Designing a nanobody against a bacterial DUF4258 domain-containing protein

Target sequence: MGSPEYVLTQHAREVLEKRGIPLEWIERALAFPETVEKDRVDPSLEHRLVRIPERGKVLRVVVNPKPHPMRVVTVFLDQRVVL

Starting nanobody, numbered sequentially along its chain: QVQLVESGGGLVQAGGSLRLSCAASGYISSIFGMGWYRQAPGKERELVAGILLSVGRTYYADSVKGRFTISRDNAKNTVYLQMNSLKPEDTAVYYCAAFRLRSPADAYWGQGTQVTVSS

Predicted starting complex, target first:
């Protein structure tokens, strides 16, 4: 009871702060991803992608969905992806 | 395990309003977000509006901002889409969807309700 469903790693928190990525964009990608991809190297990771019209870019959120709580491992705005 | 039933669709003149409802039942404690999607003939299904159930945060497609409002009632088992200032391009089948955090690709979908906006 009261346990979060997801947490950000320290690295992910630092990226949000450094890049000015609001948590609301992360939550959009977690709830309503436009695309979900498996990570090419680590089968425990998946990527959830959502358009961010405010920046004209795609947000890529990398998660490990297996632990409880789920871990948001890193995030970045990906300029080379078109959805 | 989760069932979604949409209602409220129909035929309406441009400039008019409709309110869609989505009643959720079953194992609803597992649901992280709910949303309304629409699909017009020959087009891909697109997110229209979404809501995160725990915090109430809402999201809207640019094409509907200021005209559509997603909300949930006090029972928290029903979400609504209030559609105002309807345009012919809003014509589509509207679907309610419910998403679990760990497996968003395995969303639950309603059967769809037709919205037709005549000029």
């Amino acid at each position: 009871m009261g346990s979060p469903e997801y947490v950000l790693t320290q690295h992910a928190r630092e990226v949000l702060e450094k890049r000015g990525i609001p948590l609301e964009w992360i939550e959009r990608a977690l709830a309503f991803p436009e695309t979900v991809e498996k990570d090419r190297v680590d089968p425990s990771l998946e990527h959830r992608l959502v358009r961010i019209p405010e920046r004209g870019k795609v947000l890529r959120v990398v998660v490990n969905p297996k632990p409880h709580p789920m871990r948001v491992v890193t995030v970045f705005l990906d300029q080379r992806v078109v959805l | 395990q989760v069932q979604l039933v949409e209602s409220g669709g129909g035929l309406v003149q441009a400039g008019g309003s409709l309110r869609l409802s989505c009643a959720a039942s079953g194992y609803i404690s597992s649901i992280f977000g709910m949303g309304w999607y629409r699909q017009a003939p020959g087009k891909e299904r697109e997110l229209v509006a979404g809501i995160l159930l725990s915090v109430g945060r809402t999201y809207y497609a640019d094409s509907v901002k200021g005209r559509f409002t997603i909300s949930r009632d006090n029972a928290k088992n029903t979400v609504y889409l209030q559609m105002n200032s309807l345009k012919p391009e809003d014509t589509a089948v509207y679907y309610c969807a419910a998403f679990r955090l760990r497996s968003p690709a395995d969303a639950y979908w309603g059967q769809g309700t037709q919205v037709t906006v005549s000029s």

All structures and effects on binding here are computed predictions, not laboratory measurements.

1. What do R57S and R102T do to the starting design, our first baseline? In the binder's CDR2, R57 forms salt bridges with target E24 and E27. In CDR3, R102 hydrogen-bonds to target H68 and the backbone of R48, P65 and P67. Prediction: The swaps greatly destabilize the complex, leaving no reliable pose. Short, neutral side chains probably cannot replace arginine's reach and charge, though either loss could be responsible.

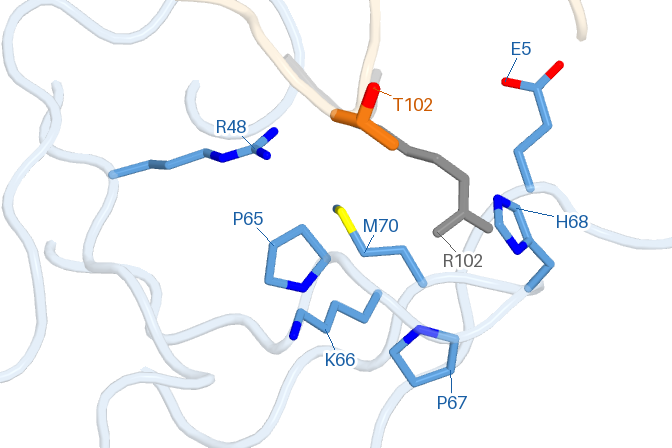
R102T near target R48, P65, P67 and H68, with the old side chain gray, the new one orange and target residues blue. Dashes in these pictures mark polar contacts in a single prediction; the text follows the consensus of the predictions, so the two can differ.

2. What if G50F is paired with R102P? Binder G50, in CDR2, grazes target F32, while R102 bonds to the target's P65–H68 loop. Prediction: This variant is far less stable as a complex, and its placement is uncertain. Proline cannot donate arginine's hydrogen bonds, and phenylalanine may not fit where glycine sat.

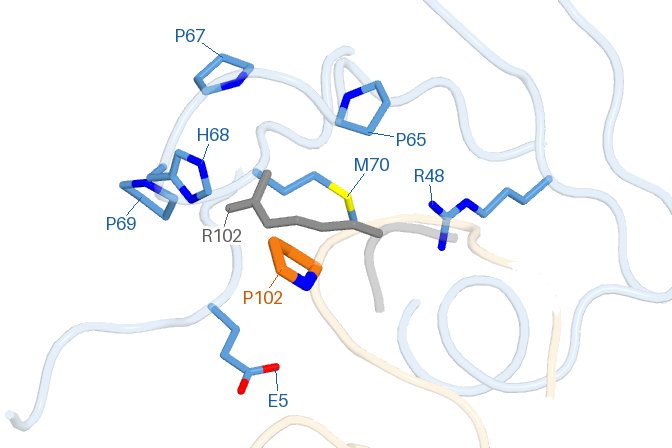
R102P, laid onto the earlier design's pose, near target R48, P65, P67 and H68.

3. How do F99Y and L101T fare in CDR3? Binder F99 rests against target F32. Binder L101 lies against target E5, Y6, L30 and M70, and its backbone hydrogen-bonds to R48. Prediction: Together they strongly destabilize the complex, and no dependable pose emerges. Both add a hydroxyl to a largely nonpolar contact, and threonine's shorter reach may also cost packing.

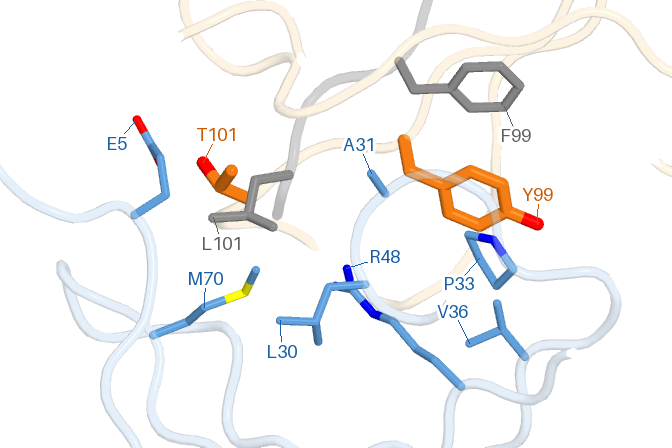
L101T and F99Y near target E5, L30, A31 and M70.

4. What follows from L52V with A107P? Binder L52, in CDR2, packs against target E27 and F32; A107, in CDR3, has no lasting contact. Prediction: The pair stabilizes the complex and becomes the baseline. Binder V52 only brushes target E27, A31 and F32, P107 stays off the target, and R102 gains contact with target M70. The contacts do little to explain the gain; valine may ease crowding, or proline may stiffen CDR3.

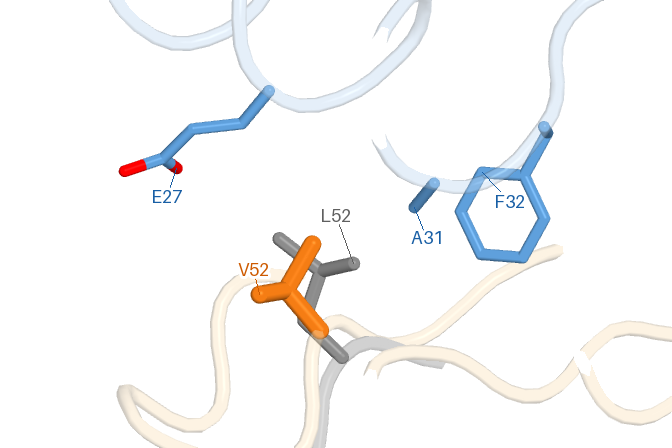
L52V beside target E27, A31 and F32.

5. Does Y59R change the picture? In CDR2, binder Y59 leans on target R28. Prediction: Arginine destabilizes the complex severely. It makes only glancing contact with target F32, V50 and R51, and the binder's framework L47 loses its packing on target F32. A positive charge is probably unwelcome beside the target's own arginine.

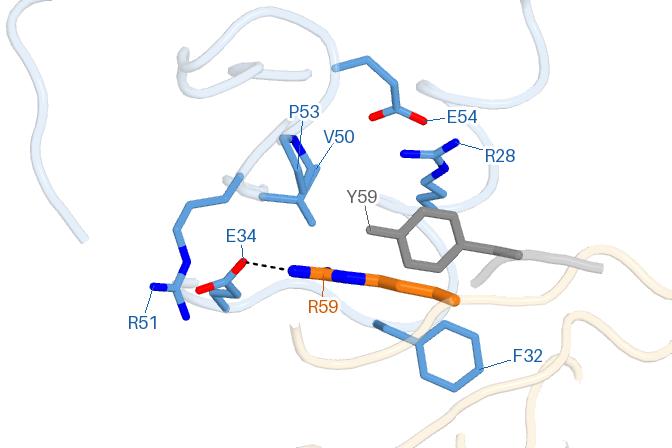
Y59R with target R28, F32, V50 and R51.

6. What about M34G and I51D? Binder M34, in CDR1, and I51, in CDR2, each barely reach target F32. Prediction: The complex is greatly destabilized, with no trustworthy pose. These positions usually face a nanobody's core, so a cavity or a buried charge could disturb the fold that supports the loops.

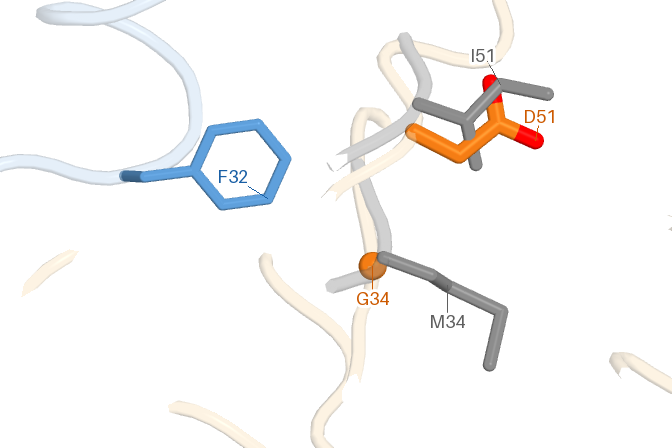
M34G and I51D near target F32.

7. What happens with F32L and Y59I? The binder's own F32, in CDR1, nestles against target E5, Y6, L30 and A31, while Y59 contacts target R28. Prediction: A large destabilization follows. Binder L32 keeps L30 and A31 but loses E5 and Y6. Binder I59 contacts target R28 and F32, while L47 comes away from target F32. The missing ring at 32 is a plausible cause, although this variant cannot separate the swaps.

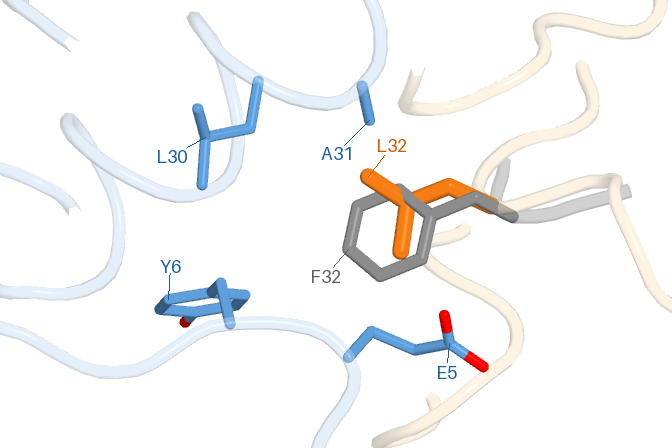
F32L among target E5, Y6, L30 and A31.

8. What does G50V do alone? Binder G50 has only a faint contact with target F32. Prediction: Valine sharply destabilizes the complex. It packs against target F32, but binder L47 loses that same partner and binder F32 loses target L30. Glycine apparently leaves room for the target's ring, so adding a contact here displaces others.

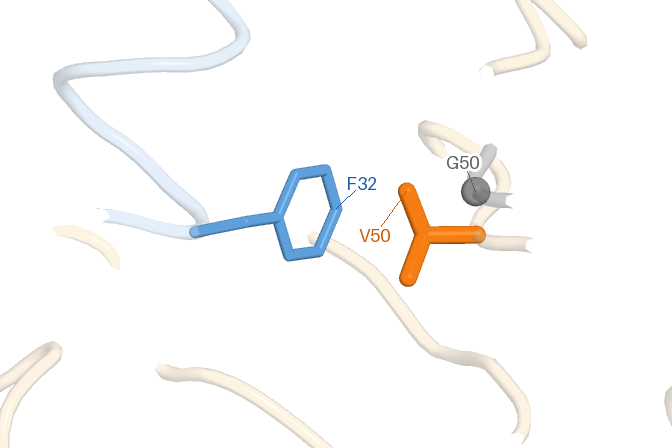
G50V beside target F32.

9. How does V55S fare? In CDR2, binder V55 just skims target E27. Prediction: Serine stabilizes the complex and joins the baseline. It hydrogen-bonds to E27, and binder V52 now packs against that glutamate too, although L101 loses target L30. A small, polar residue probably suits the carboxylate's surroundings better than a branched, nonpolar one.

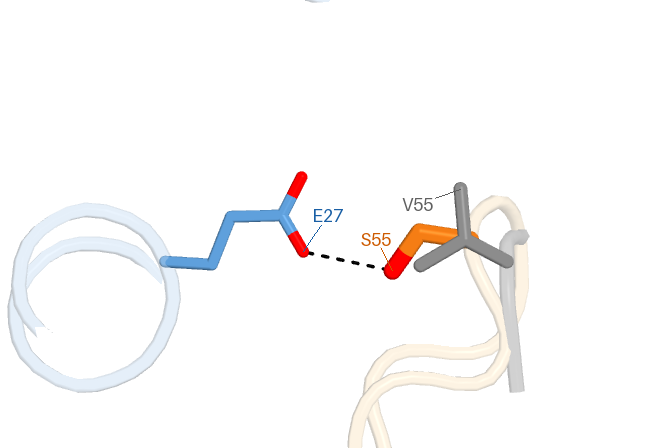
V55S beside target E27.

10. What comes of S55W with R57K? Binder S55 hydrogen-bonds to target E27, while R57 forms a salt bridge with it and lies along target L23 and E24. Prediction: The swaps heavily destabilize the complex. Both new residues scarcely touch E27. Binder Y59 gains target F32, but V52 loses E27 and R102 loses M70. Tryptophan may crowd the site, and lysine keeps the charge without arginine's broad hydrogen-bonding group.

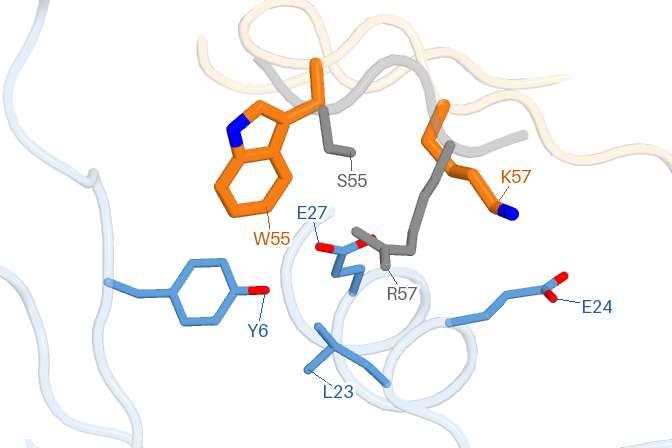
R57K and S55W near target L23, E24 and E27.

11. What is the effect of F32V? Binder F32 spans target E5, Y6, L30 and A31. Prediction: This single swap destabilizes the complex by a wide margin. Valine reaches only A31. Binder R57 gains a salt bridge to target E24 and L101 regains L30, but packing is lost between R57 and target E27 and between L47 and target F32. As with leucine, a smaller side chain seems unable to fill this patch.

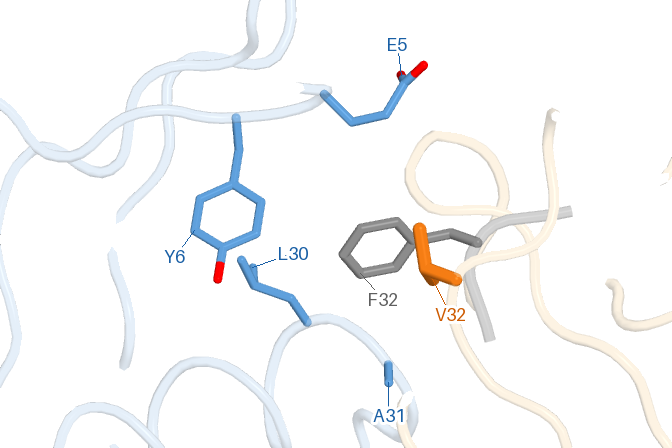
F32V among target E5, Y6, L30 and A31.

12. What if G50M accompanies R102Y? Binder G50 sits lightly against target F32; R102 bonds to the backbone of target P65 and P67 and packs against H68 and M70. Prediction: The complex is much less stable. Binder M50 contacts target R28 and F32. Binder Y102 rests on target P65, H68 and M70 and bonds to M70's backbone, but arginine's hydrogen bonds are gone. Their loss may matter, as may crowding at 50, already suggested by valine.

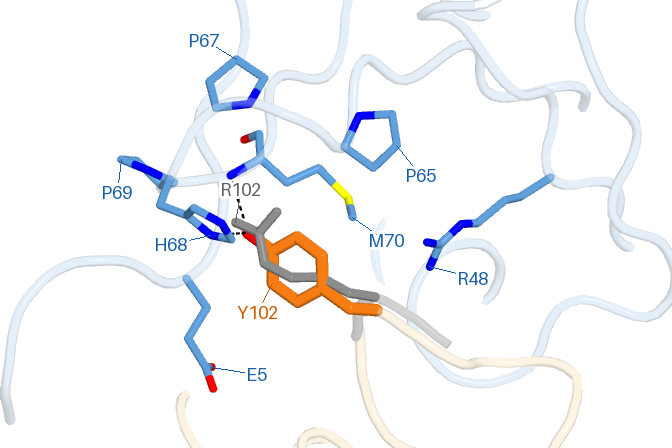
R102Y near target P65, P67, H68 and M70.

13. How do S55G and F99V compare with the baseline? Binder S55 bonds to target E27, and F99 covers target A31 and F32. Prediction: Stability is about unchanged, so the baseline stays. Binder G55 makes no lasting contact, while V99 keeps both partners; L101 regains target L30 and P104 loses V36. Unless the swaps offset each other, neither the ring at 99 nor the hydrogen bond at 55 is essential. Serine's earlier benefit may partly reflect removing valine.

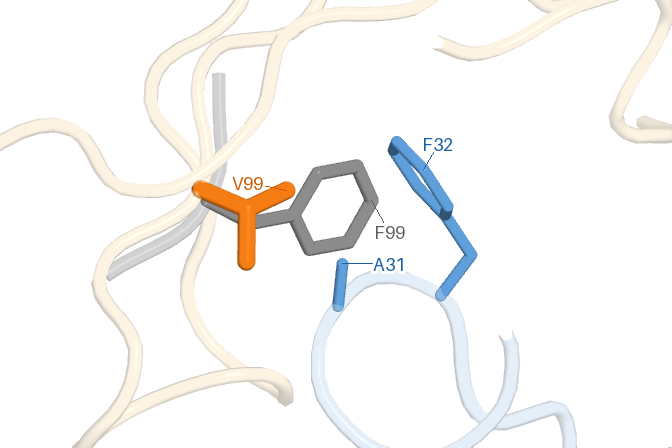
F99V beside target A31 and F32.

14. What do F99K and A105L bring to CDR3? Binder F99 contacts target A31 and F32, whereas A105 has no steady partner. Prediction: They stabilize the complex, and both enter the baseline. Binder K99 still packs against target F32, and L105 reaches P33 and V36. In the framework, D62 meets target P53 and K65 forms a salt bridge with E54, while packing of R57 on target E27 and P104 on V36 is lost. Leucine's nonpolar contacts plausibly help, but neither swap is tested alone.

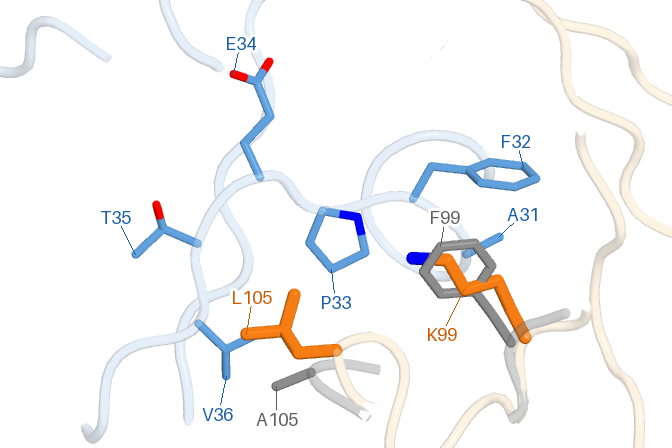
F99K and A105L near target A31, F32, P33 and V36.

15. What results from L101F with R102M? Binder L101 touches target E5 and M70, with a backbone hydrogen bond to R48. Binder R102 bonds to target P65, P67 and H68 and packs against H68 and M70. Prediction: Destabilization is severe. Binder F101 keeps E5 and R48 but loses M70, which binder F32 picks up; M102 merely rests on target P65 and K66, and D62 loses P53. Methionine's inability to replace arginine's hydrogen bonds is a likely contributor.

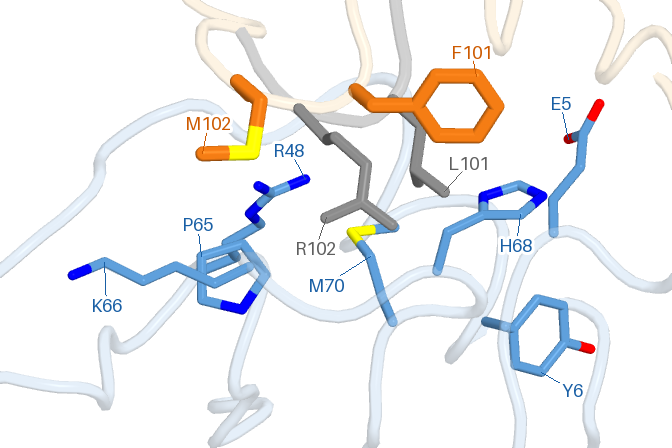
R102M and L101F near target E5, R48, P65, K66 and M70.

16. What about M34T with Y59L? Binder M34 grazes target F32, and Y59 packs against target R28. Prediction: The complex is about as stable as before, and the baseline is kept. Binder T34 still grazes target F32, while L59 contacts both R28 and F32. Uncharged packing may be enough at 59, without a ring or hydroxyl.

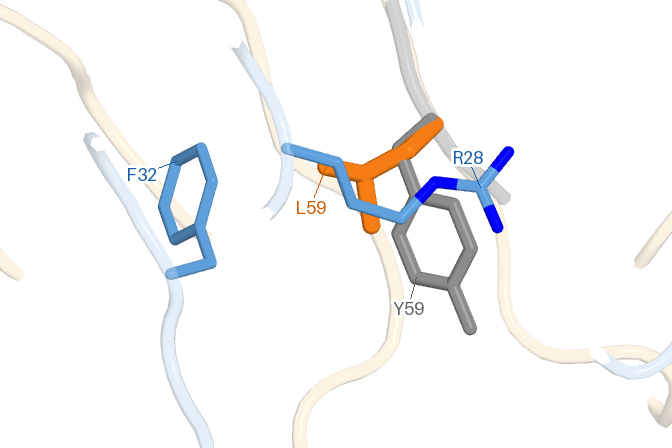
Y59L beside target R28 and F32.

17. What do M34H and V52K do together? Binder M34 lightly touches target F32, and V52 sits against target E27. Prediction: They destabilize the complex greatly. Binder H34 still barely meets target F32, and K52 forms a salt bridge with target E5. However, binder F32 loses target Y6, S55 loses its bond to E27, and K65 loses its salt bridge to E54. Lysine may pull the binder out of position, or histidine may disturb its core.

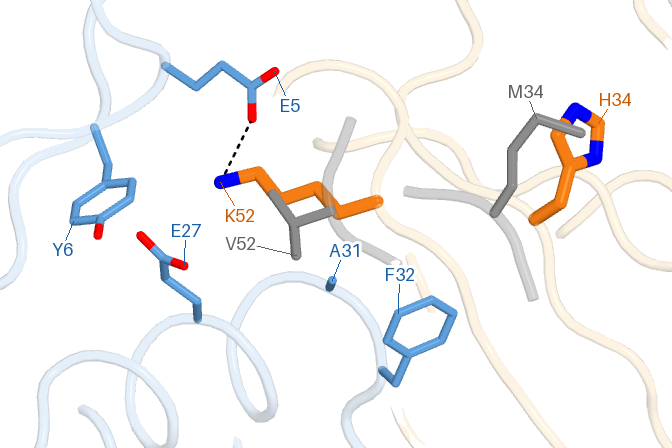
V52K and M34H near target E5, Y6, E27 and F32.

The best design is variant 14, which carries L52V, V55S, F99K, A105L and A107P. It is predicted to form a far more stable complex than the starting design, with a confidently modelled interface.

Final sequence: QVQLVESGGGLVQAGGSLRLSCAASGYISSIFGMGWYRQAPGKERELVAGIVLSSGRTYYADSVKGRFTISRDNAKNTVYLQMNSLKPEDTAVYYCAAKRLRSPLDPYWGQGTQVTVSS

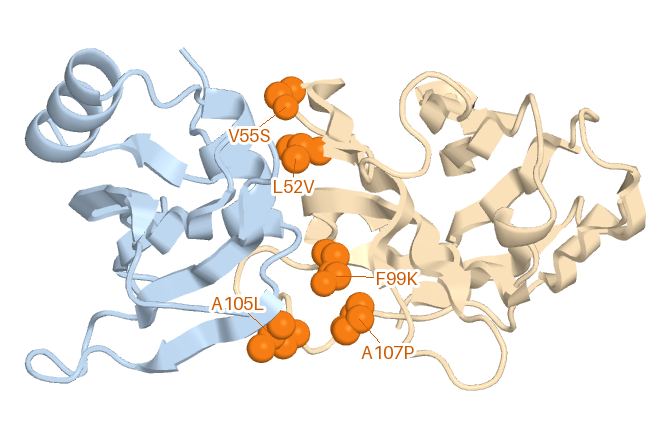
The final complex, with the target pale blue, the binder pale orange and side chains that differ from the start as orange spheres.

What does this target want from a binder? The predictions favor a large aromatic side chain at binder position 32, covering target E5, Y6, L30 and A31, and glycine at 50, leaving room for target F32 to meet binder L47. Position 59 suits tyrosine or leucine against target R28, while 99 accepts phenylalanine, valine or lysine against target F32.

Around target E27, the predictions favor a compact valine at binder 52, a small residue such as serine at 55, and arginine at 57 for the salt bridge. In CDR3, they favor leucine at 101 against target E5 and M70, arginine at 102 bonding to the target's P65–H68 loop, and P104 and L105 along target P33, with the leucine also reaching V36. Apart from positions 32, 50, 55 and arginine at 59, these preferences rest on paired swaps or modelled contacts and are less certain.

The clearest things to avoid are shrinking binder F32, filling the space at 50 and placing arginine at 59. Replacing binder R57 or R102, adding bulk at 55, or putting charge at 51 or 52 also accompanies large predicted losses. A new contact is worth having only if the surrounding interface can accommodate it.